Heavy- and light-chain edits against an MbtK/IucB-like domain from Flammeovirga

The target is an acyltransferase MbtK/IucB-like conserved domain-containing protein from Flammeovirga sp. SJP92, and the sequence used here may be only one domain of it. The binder is an antibody Fv, a heavy-chain and a light-chain variable domain. Residues are numbered sequentially along each chain.

Target sequence: MVEFYYAPKDRVGQHYDAKIGDYGFHILAGPKEMVISQFTTHIFVYLLTFLFQQEEVERVVVEPDVNNEKIHVLNKRAGFIYDKKIEFEEKTAFLAFNNRSSFQKALDNIQLP

Starting binder, heavy-chain then light-chain: VH: QVQLVQSGGGVVQPGRSLKLSCLASGYTLNGYSLNWVKQRPGRGLEWIGRILFTFGFDHYNQDFKDRFTISRDKSKNTLYLQMNSLRPEDTAVYYCARVLRRRFADWGQGTLVTVSS VL: DIQMTQSPSTLSASVGDRVTITCKASENVENYLSWYQQKPGKAPKLLIYGASSLQTGVPSRFSGSGSGTDFTLTISSLQPDDFATYYCGQMYSIVFTFGQGTKVEVK

Folding the sequences together gives this model.
């Protein structure tokens, strides 16, 4: 299950200088779904492809829990560049960003023979 | 090419409501924001707010958010501005405009609203 | 909100003159600054975006420069069609704001 959000109106926008082109997503997975695989990589690719087709999307932001080791691998594979830690009342998260340039470089690497 | 054709203006008494329309024609309005801009007679431009057409996220100039509501109907490719509790200072030409990559790329022809006793 | 201040408010000029209009932002808007032309009874028309990029179909006598807080629109040789009101507008923040306008009129 995927939820898209507009970062300037989301709580994440209170933790950085959110720009008008900043959009985010959450992947809401059960205990068994988050596996590092070609399949989960392709899910990230599809989500980012959809977002970057929208002319108003300039940058994609995610704020994964620092303890979610598997999601960080998937995010980095999809081209997210990690910036800093941010503190919510219930968790510590990384703040990470992707753009069309970073995403394209990531796609080139995924398509290696 | 995208064209923006506006309608729904007129003369209305203070305290009344009015709903403006902006019909987009051409291709489907995906990935754009559609905006409303106010211009009082002899005055400059004032941004009211916008709606991101694909997702429906909206955002307003604080001065307007209590009385004005922006909506869209994707099936009709139409943007709306609902204006409530109208005041004489709301007398203006209202433009719809498409924002593409951080600029007002396309503008409607404008709709005159006159709020008078 | 980011305030945009244009100078001058009104400018008298003759055909052939070099016209310079300035726009100052109250905060850094990077290059997210556009210039618009408006004639009476007409909708605004985009001239310059990204501070210095010329919109398709706009004559090359129009140019824009600047970044951050200080921006300039230049018309290198004013033509009869250029008598109009000019606005700058920023889209750095999620609240879009415009300058108050500069009317360029016949001297």
């Amino acid at each position: 299950m995927v939820e898209f959000y507009y970062a300037p109106k989301d709580r994440v926008g209170q933790h950085y200088d959110a720009k008008i082109g900043d959009y985010g997503f959450h992947i809401l997975a059960g205990p068994k779904e988050m596996v590092i695989s070609q399949f989960t990589t392709h899910i990230f690719v599809y989500l980012l492809t959809f977002l970057f087709q929208q002319e108003e999307v300039e940058r994609v932001v995610v704020e994964p829990d620092v303890n979610n080791e598997k999601i960080h691998v998937l995010n980095k594979r999809a081209g997210f560049i990690y910036d800093k830690k941010i503190e919510f009342e219930e968790k510590t998260a990384f703040l990470a960003f992707n753009n069309r340039s970073s995403f394209q470089k990531a796609l080139d690497n995924i398509q290696l023979p | 090419q995208v064209q923006l054709v506006q309608s729904g203006g007129g003369v209305v008494q203070p305290g009344r409501s009015l709903k403006l329309s902006c019909l987009a024609s051409g291709y489907t309005l995906n990935g754009y924001s559609l905006n409303w801009v106010k211009q009082r007679p002899g005055r400059g431009l004032e941004w009211i707010g916008r709606i991101l057409f694909t997702f429906g996220f909206d955002h307003y100039n604080q001065d307007f958010k209590d009385r004005f509501t922006i909506s869209r109907d994707k099936s009709k490719n139409t943007l709306y501005l609902q204006m409530n509790s109208l005041r004489p200072e709301d007398t203006a030409v209202y433009y719809c405009a498409r924002v593409l990559r951080r600029r007002f790329a396309d503008w409607g022809q404008g709709t005159l609203v006159t709020v008078s006793s | 909100d980011i305030q945009m201040t244009q100078s001058p408010s009104t400018l008298s000029a003759s055909v052939g003159d070099r016209v310079t209009i300035t726009c100052k932002a109250s905060e850094n808007v990077e290059n997210y600054l556009s210039w618009y032309q408006q004639k009476p009874g007409k909708a605004p028309k985009l001239l310059i975006y990204g501070a210095s990029s010329l919109q398709t179909g706009v004559p090359s006598r129009f140019s824009g420069s600047g970044s951050g807080t200080d921006f300039t629109l230049t018309i290198s040789s004013l033509q009869p069609d250029d008598f109009a009101t000019y606005y700058c507008g920023q889209m750095y923040s999620i609240v879009f704001t415009f300058g108050q306008g500069t009317k360029v009129e016949v001297k």

The structures and the outcomes are both computed: each variant is ranked by how favorable a structure prediction model finds its interface, and nothing here is measured.

The site on the target mixes two kinds of surface. One part is greasy and largely aromatic: F4, Y5, Y6 and Y23 on strands, F50 and L51 on a helix, with P8 and I20 nearby. The other is charged, with acidic E55, E56 and E58 in loops and basic K9 and K19. In the starting model, heavy-chain CDR-H2 covers the aromatic part with F55 and F57, while R50 and D58 pair with target E56 and K9. Heavy-chain CDR-H3 brings R101 and R102 to target E55 and E58. Light-chain CDR-L3 lies near target I20 and K19. Each variant below is built on the template, meaning the best design so far, which at first is the starting binder.

The first variant carries the light-chain edit I94S. In CDR-L3, I94 rests against target P8 and I20. The variant ranks worse, so the template stays as it is. S94 keeps its contact with P8 but loses I20, probably because a small polar side chain offers little to a greasy neighbor.

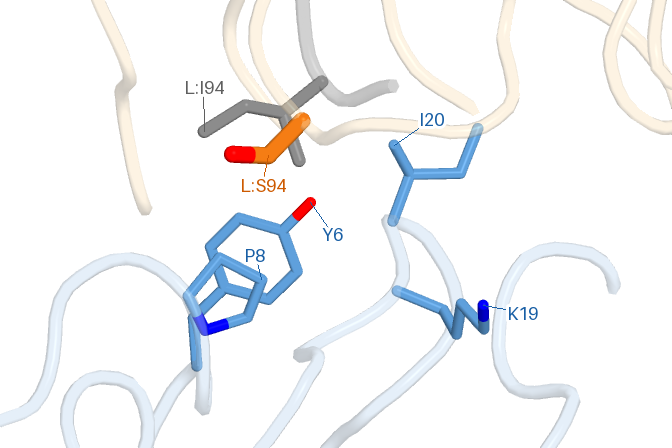
Close-up of light-chain I94S near target Y6, P8, K19 and I20, with the old side chain in gray, the new one in orange and the target's residues in blue. Dashes in these pictures mark polar contacts in a single prediction; the text follows the consensus of the predictions, so the two can differ.

The next variant combines two heavy-chain edits, S33T in CDR-H1 and R102L in CDR-H3. S33 makes only marginal contact with target E56, whereas R102 lies against I20 and forms a salt bridge with E58. Together the edits are predicted to destabilize the complex strongly, and the template is kept. Neither new side chain is placed with confidence. Leucine cannot replace arginine's charge opposite E58, which may explain part of the loss, but the edits are not separated.

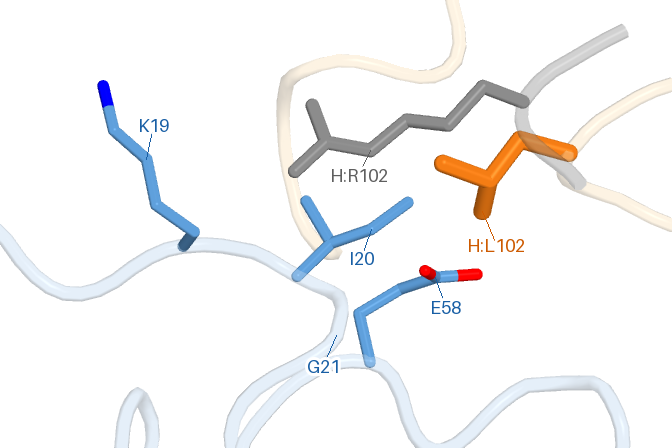
Close-up of heavy-chain R102L near target K19, I20, G21 and E58.

Heavy-chain F57H changes a CDR-H2 residue that sits against target Y5, Y6 and Y23. The predicted effect is negative, and F57 remains in the template. The model gives no reliable position for H57. Histidine is smaller and more polar than phenylalanine, so it is likely a poorer match for this cluster of aromatic rings.

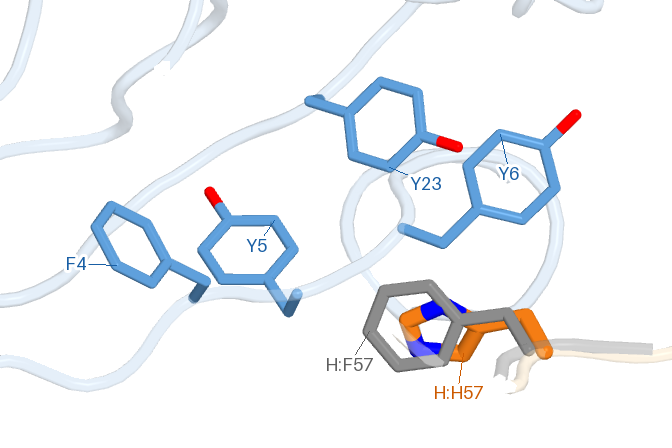
Close-up of heavy-chain F57H near target F4, Y5, Y6 and Y23.

Heavy-chain R101H alters CDR-H3, where R101 forms a salt bridge with target E55. The variant ranks about level with the template, which does not change. H101 makes a hydrogen bond to E55 instead. One polar link replacing another is a plausible reason for the flat result.

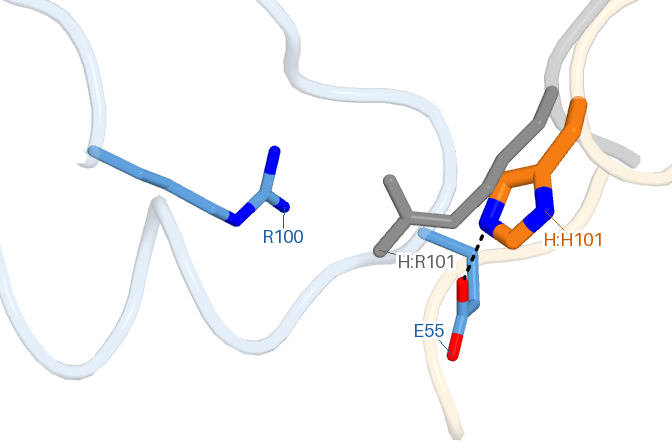
Close-up of heavy-chain R101H near target E55 and R100.

Heavy-chain L34M is an edit in CDR-H1 at a residue with no steady contact to the target. This variant ranks better, and M34 is carried forward into the template. M34 does not touch the target either. Elsewhere, heavy-chain F57 gains contact with target F4, while the backbone hydrogen bond from heavy-chain G31 to Q54 disappears. Any benefit would have to be indirect, and the contacts do not establish how it arises.

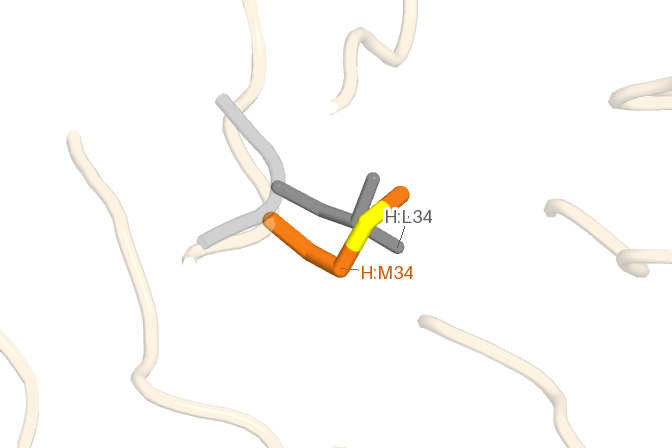
Close-up of heavy-chain L34M, with no target residue close enough to be drawn.

Heavy-chain V99T swaps a CDR-H3 residue that only grazes target E56. No clear change is predicted, so V99 stays. T99 now rests against E56, and heavy-chain S33 gains a hydrogen bond to the same glutamate. Why these additions bring no gain is not evident from the contacts.

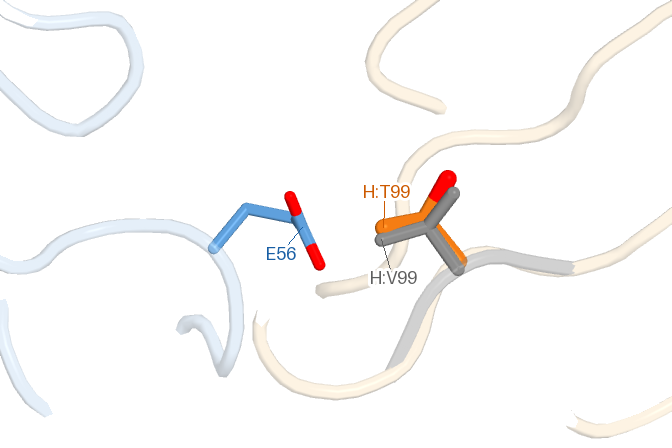
Close-up of heavy-chain V99T near target E56.

Two neighboring aromatic residues of CDR-H2 change together in the heavy-chain variant F55W and F57Y. In the template, F55 lies on target F4, F50 and L51, and F57 covers F4, Y5, Y6 and Y23. The pair ranks far worse and is not kept. Both new side chains lack a confident position. Tryptophan's bulk and tyrosine's added hydroxyl are each possible causes, and this variant cannot tell them apart.

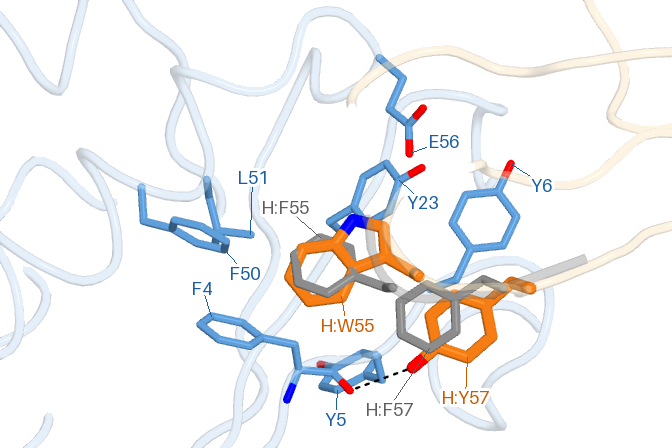
Close-up of heavy-chain F55W and F57Y near target F4, Y5, Y6, Y23, F50, L51 and E56.

Heavy-chain R50Q removes a positive charge from CDR-H2, where R50 makes a hydrogen bond to target Y6. The predicted effect is neutral, and the template keeps R50. Q50 only brushes Y6, and the salt bridge between heavy-chain D58 and target K9 is also lost. The contacts alone would suggest a penalty, so the level ranking remains unexplained.

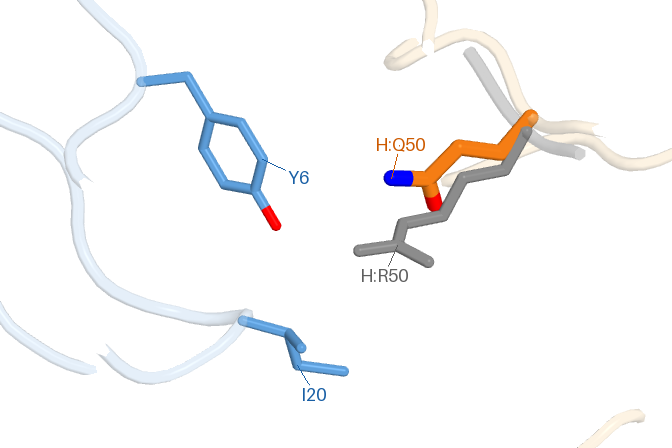
Close-up of heavy-chain R50Q near target Y6 and I20.

Heavy-chain F55L returns to the CDR-H2 residue resting on target F4, F50 and L51, this time as a single edit. It is predicted to stabilize the complex, and L55 enters the template. L55 still covers F4 and F50, though not L51. Around it, heavy-chain R50 forms a salt bridge with E56, while D58 and R101 lose theirs with K9 and E55. Leucine is smaller than phenylalanine but still greasy, which probably lets it suit this patch.

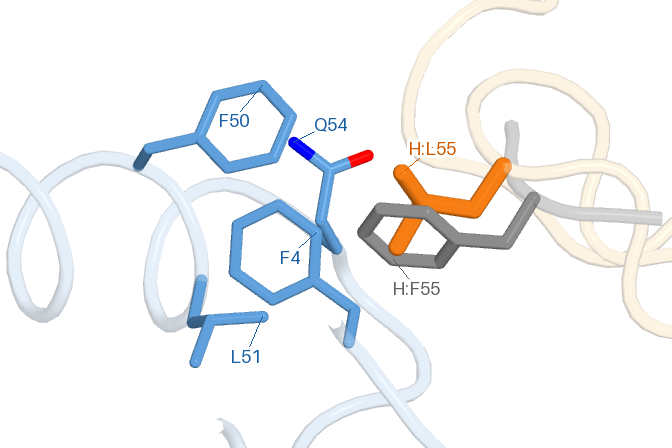
Close-up of heavy-chain F55L near target F4, F50, L51 and Q54.

Light-chain I94V trims the CDR-L3 residue that now rests on target I20. The variant ranks about the same, leaving I94 in place. V94 has only slight contact with Y6, P8 and I20, while heavy-chain R50 moves against I20. Valine stays nonpolar, which may be why the shorter side chain is tolerated.

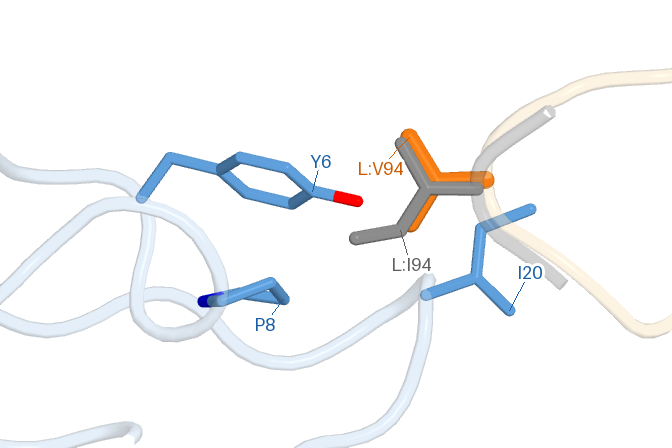
Close-up of light-chain I94V near target Y6, P8 and I20.

The next variant joins heavy-chain L55P in CDR-H2 with light-chain Y92L in CDR-L3. L55 covers target F4 and F50, and Y92 makes a hydrogen bond to K19. The combination ranks far worse, and neither edit is adopted. P55 has no steady contact with the target, and L92 barely reaches K19 and I20. Heavy-chain T54 also loses its contacts with F50 and Q54. Lost greasy contact at 55 and a lost polar link at 92 could both contribute, but the variant does not apportion the damage.

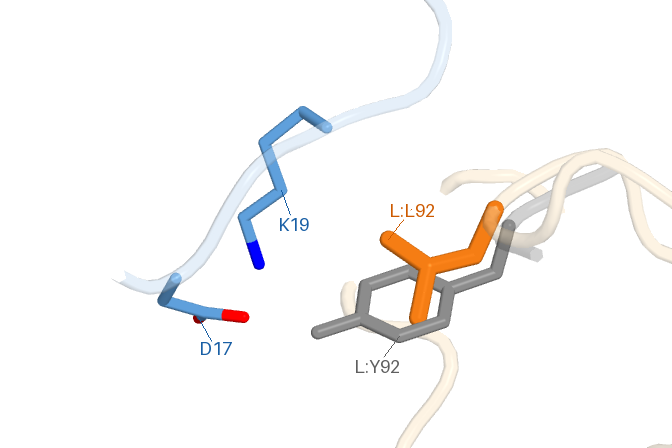
Close-up of light-chain Y92L near target D17 and K19.

Light-chain Y92R tests that CDR-L3 position alone, again starting from the tyrosine that hydrogen-bonds to target K19. Its rank is essentially unchanged, and Y92 is retained. R92 forms a salt bridge with target D17 but also places its positive charge close to that of K19. Attraction to one and repulsion from the other may roughly cancel.

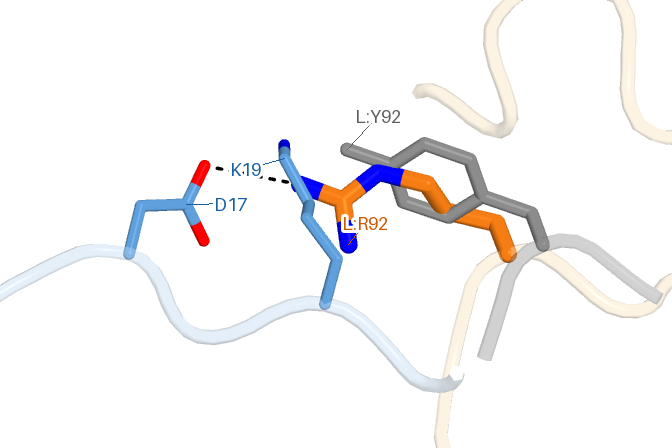
Close-up of light-chain Y92R near target D17 and K19.

Heavy-chain H59Y and light-chain I94L are tried together. H59, in CDR-H2, lies against target Y6 and K9 and hydrogen-bonds to K9; I94, in CDR-L3, rests on I20. The predicted effect is positive, and both edits join the template. Y59 keeps its contact with Y6 and K9 without the hydrogen bond, and L94 covers both P8 and I20. The heavy-chain D58 salt bridge with K9 returns, while that of R50 with E56 is lost. Larger nonpolar or aromatic surface is a likely help, though the share of each edit is unknown.

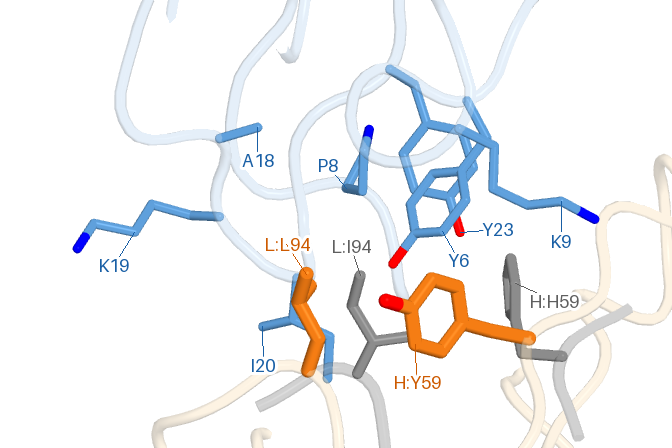
Close-up of light-chain I94L and heavy-chain H59Y near target Y6, P8, K9, A18, K19, I20 and Y23.

Heavy-chain R101K keeps a positive charge in CDR-H3, where R101 forms a salt bridge with target E55. The variant is predicted to perform about equally, so R101 stays. K101 holds on to E55 through a backbone hydrogen bond instead of the salt bridge. Continued polar contact with E55 may account for the small effect.

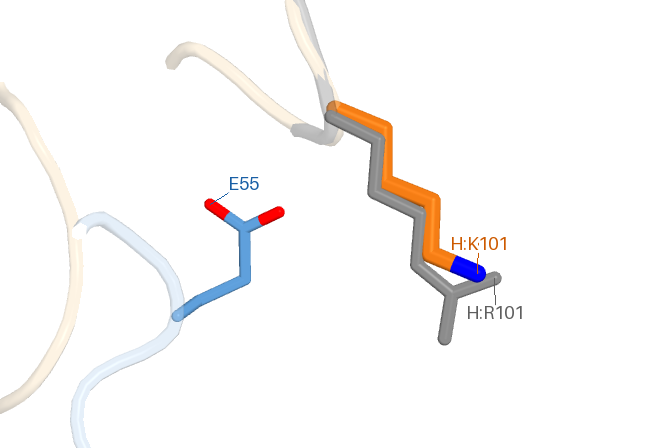
Close-up of heavy-chain R101K near target E55.

The last variant pairs heavy-chain G31R in CDR-H1 with heavy-chain F57D in CDR-H2. G31 makes backbone-to-backbone hydrogen bonds with target E55 and E56, and F57 covers F4, Y5, Y6 and Y23. Together they are predicted to destabilize the complex severely, and the template is unchanged. R31 keeps only the E55 bond, and D57 touches only Y6 and Y23. A charged aspartate probably fits the aromatic surface badly, but the contribution of G31R cannot be separated.

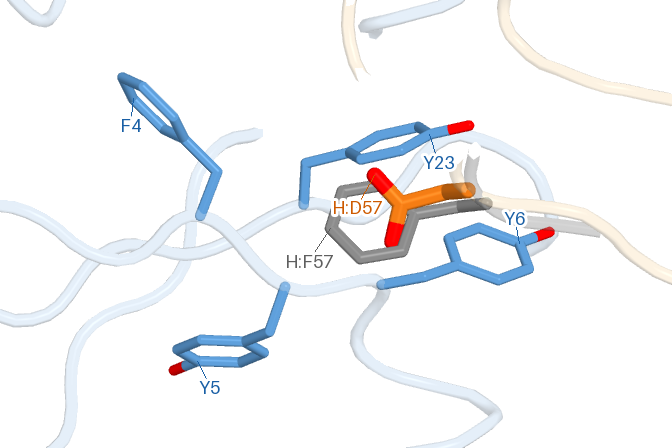
Close-up of heavy-chain F57D near target F4, Y5, Y6 and Y23.

The overall best design therefore carries heavy-chain L34M, F55L and H59Y with light-chain I94L, and it ranks far better than the starting binder. Its interface is predicted with confidence, but whether it binds is unknown.

Final binder, heavy-chain then light-chain: VH: QVQLVQSGGGVVQPGRSLKLSCLASGYTLNGYSMNWVKQRPGRGLEWIGRILFTLGFDYYNQDFKDRFTISRDKSKNTLYLQMNSLRPEDTAVYYCARVLRRRFADWGQGTLVTVSS VL: DIQMTQSPSTLSASVGDRVTITCKASENVENYLSWYQQKPGKAPKLLIYGASSLQTGVPSRFSGSGSGTDFTLTISSLQPDDFATYYCGQMYSLVFTFGQGTKVEVK

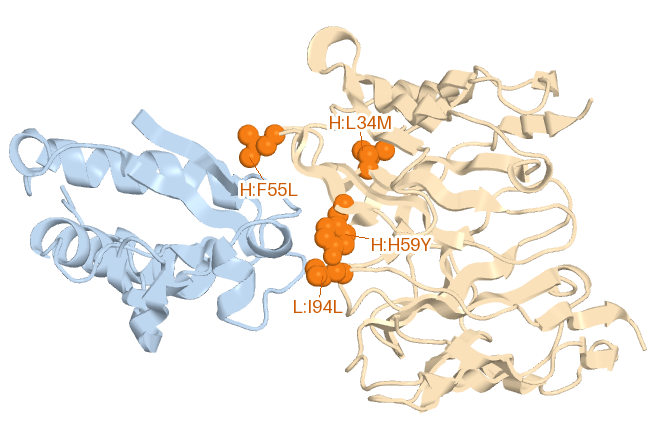
The whole final complex, with the target in pale blue, the binder in pale orange and the side chains that differ from the start as orange spheres.

For this target, the predictions favor a greasy, partly aromatic CDR-H2 over F4, Y5, Y6, Y23 and F50. Heavy-chain position 57 calls for phenylalanine: histidine alone ranks worse, and tyrosine and aspartate appear only in poor pairs. Position 55 favors leucine over phenylalanine, while tryptophan and proline there also occur only in poor pairs. Tyrosine at 59 is promising beside Y6 and K9, but it arrives together with light-chain I94L. Light-chain position 94 wants a nonpolar side chain near P8 and I20; valine is tolerated and serine is not favored.

Around this greasy center, polar partners suit the charged loops. Heavy-chain R102 faces E58 and is best kept, although its only replacement is tested alongside S33T. Heavy-chain 101 tolerates arginine, histidine or lysine near E55, heavy-chain 50 accepts glutamine, and light-chain 92 accepts arginine near D17 and K19. The main things to avoid are polar or charged side chains against the aromatic patch. Contact lists also have limits: M34 helps in the predictions without touching the target.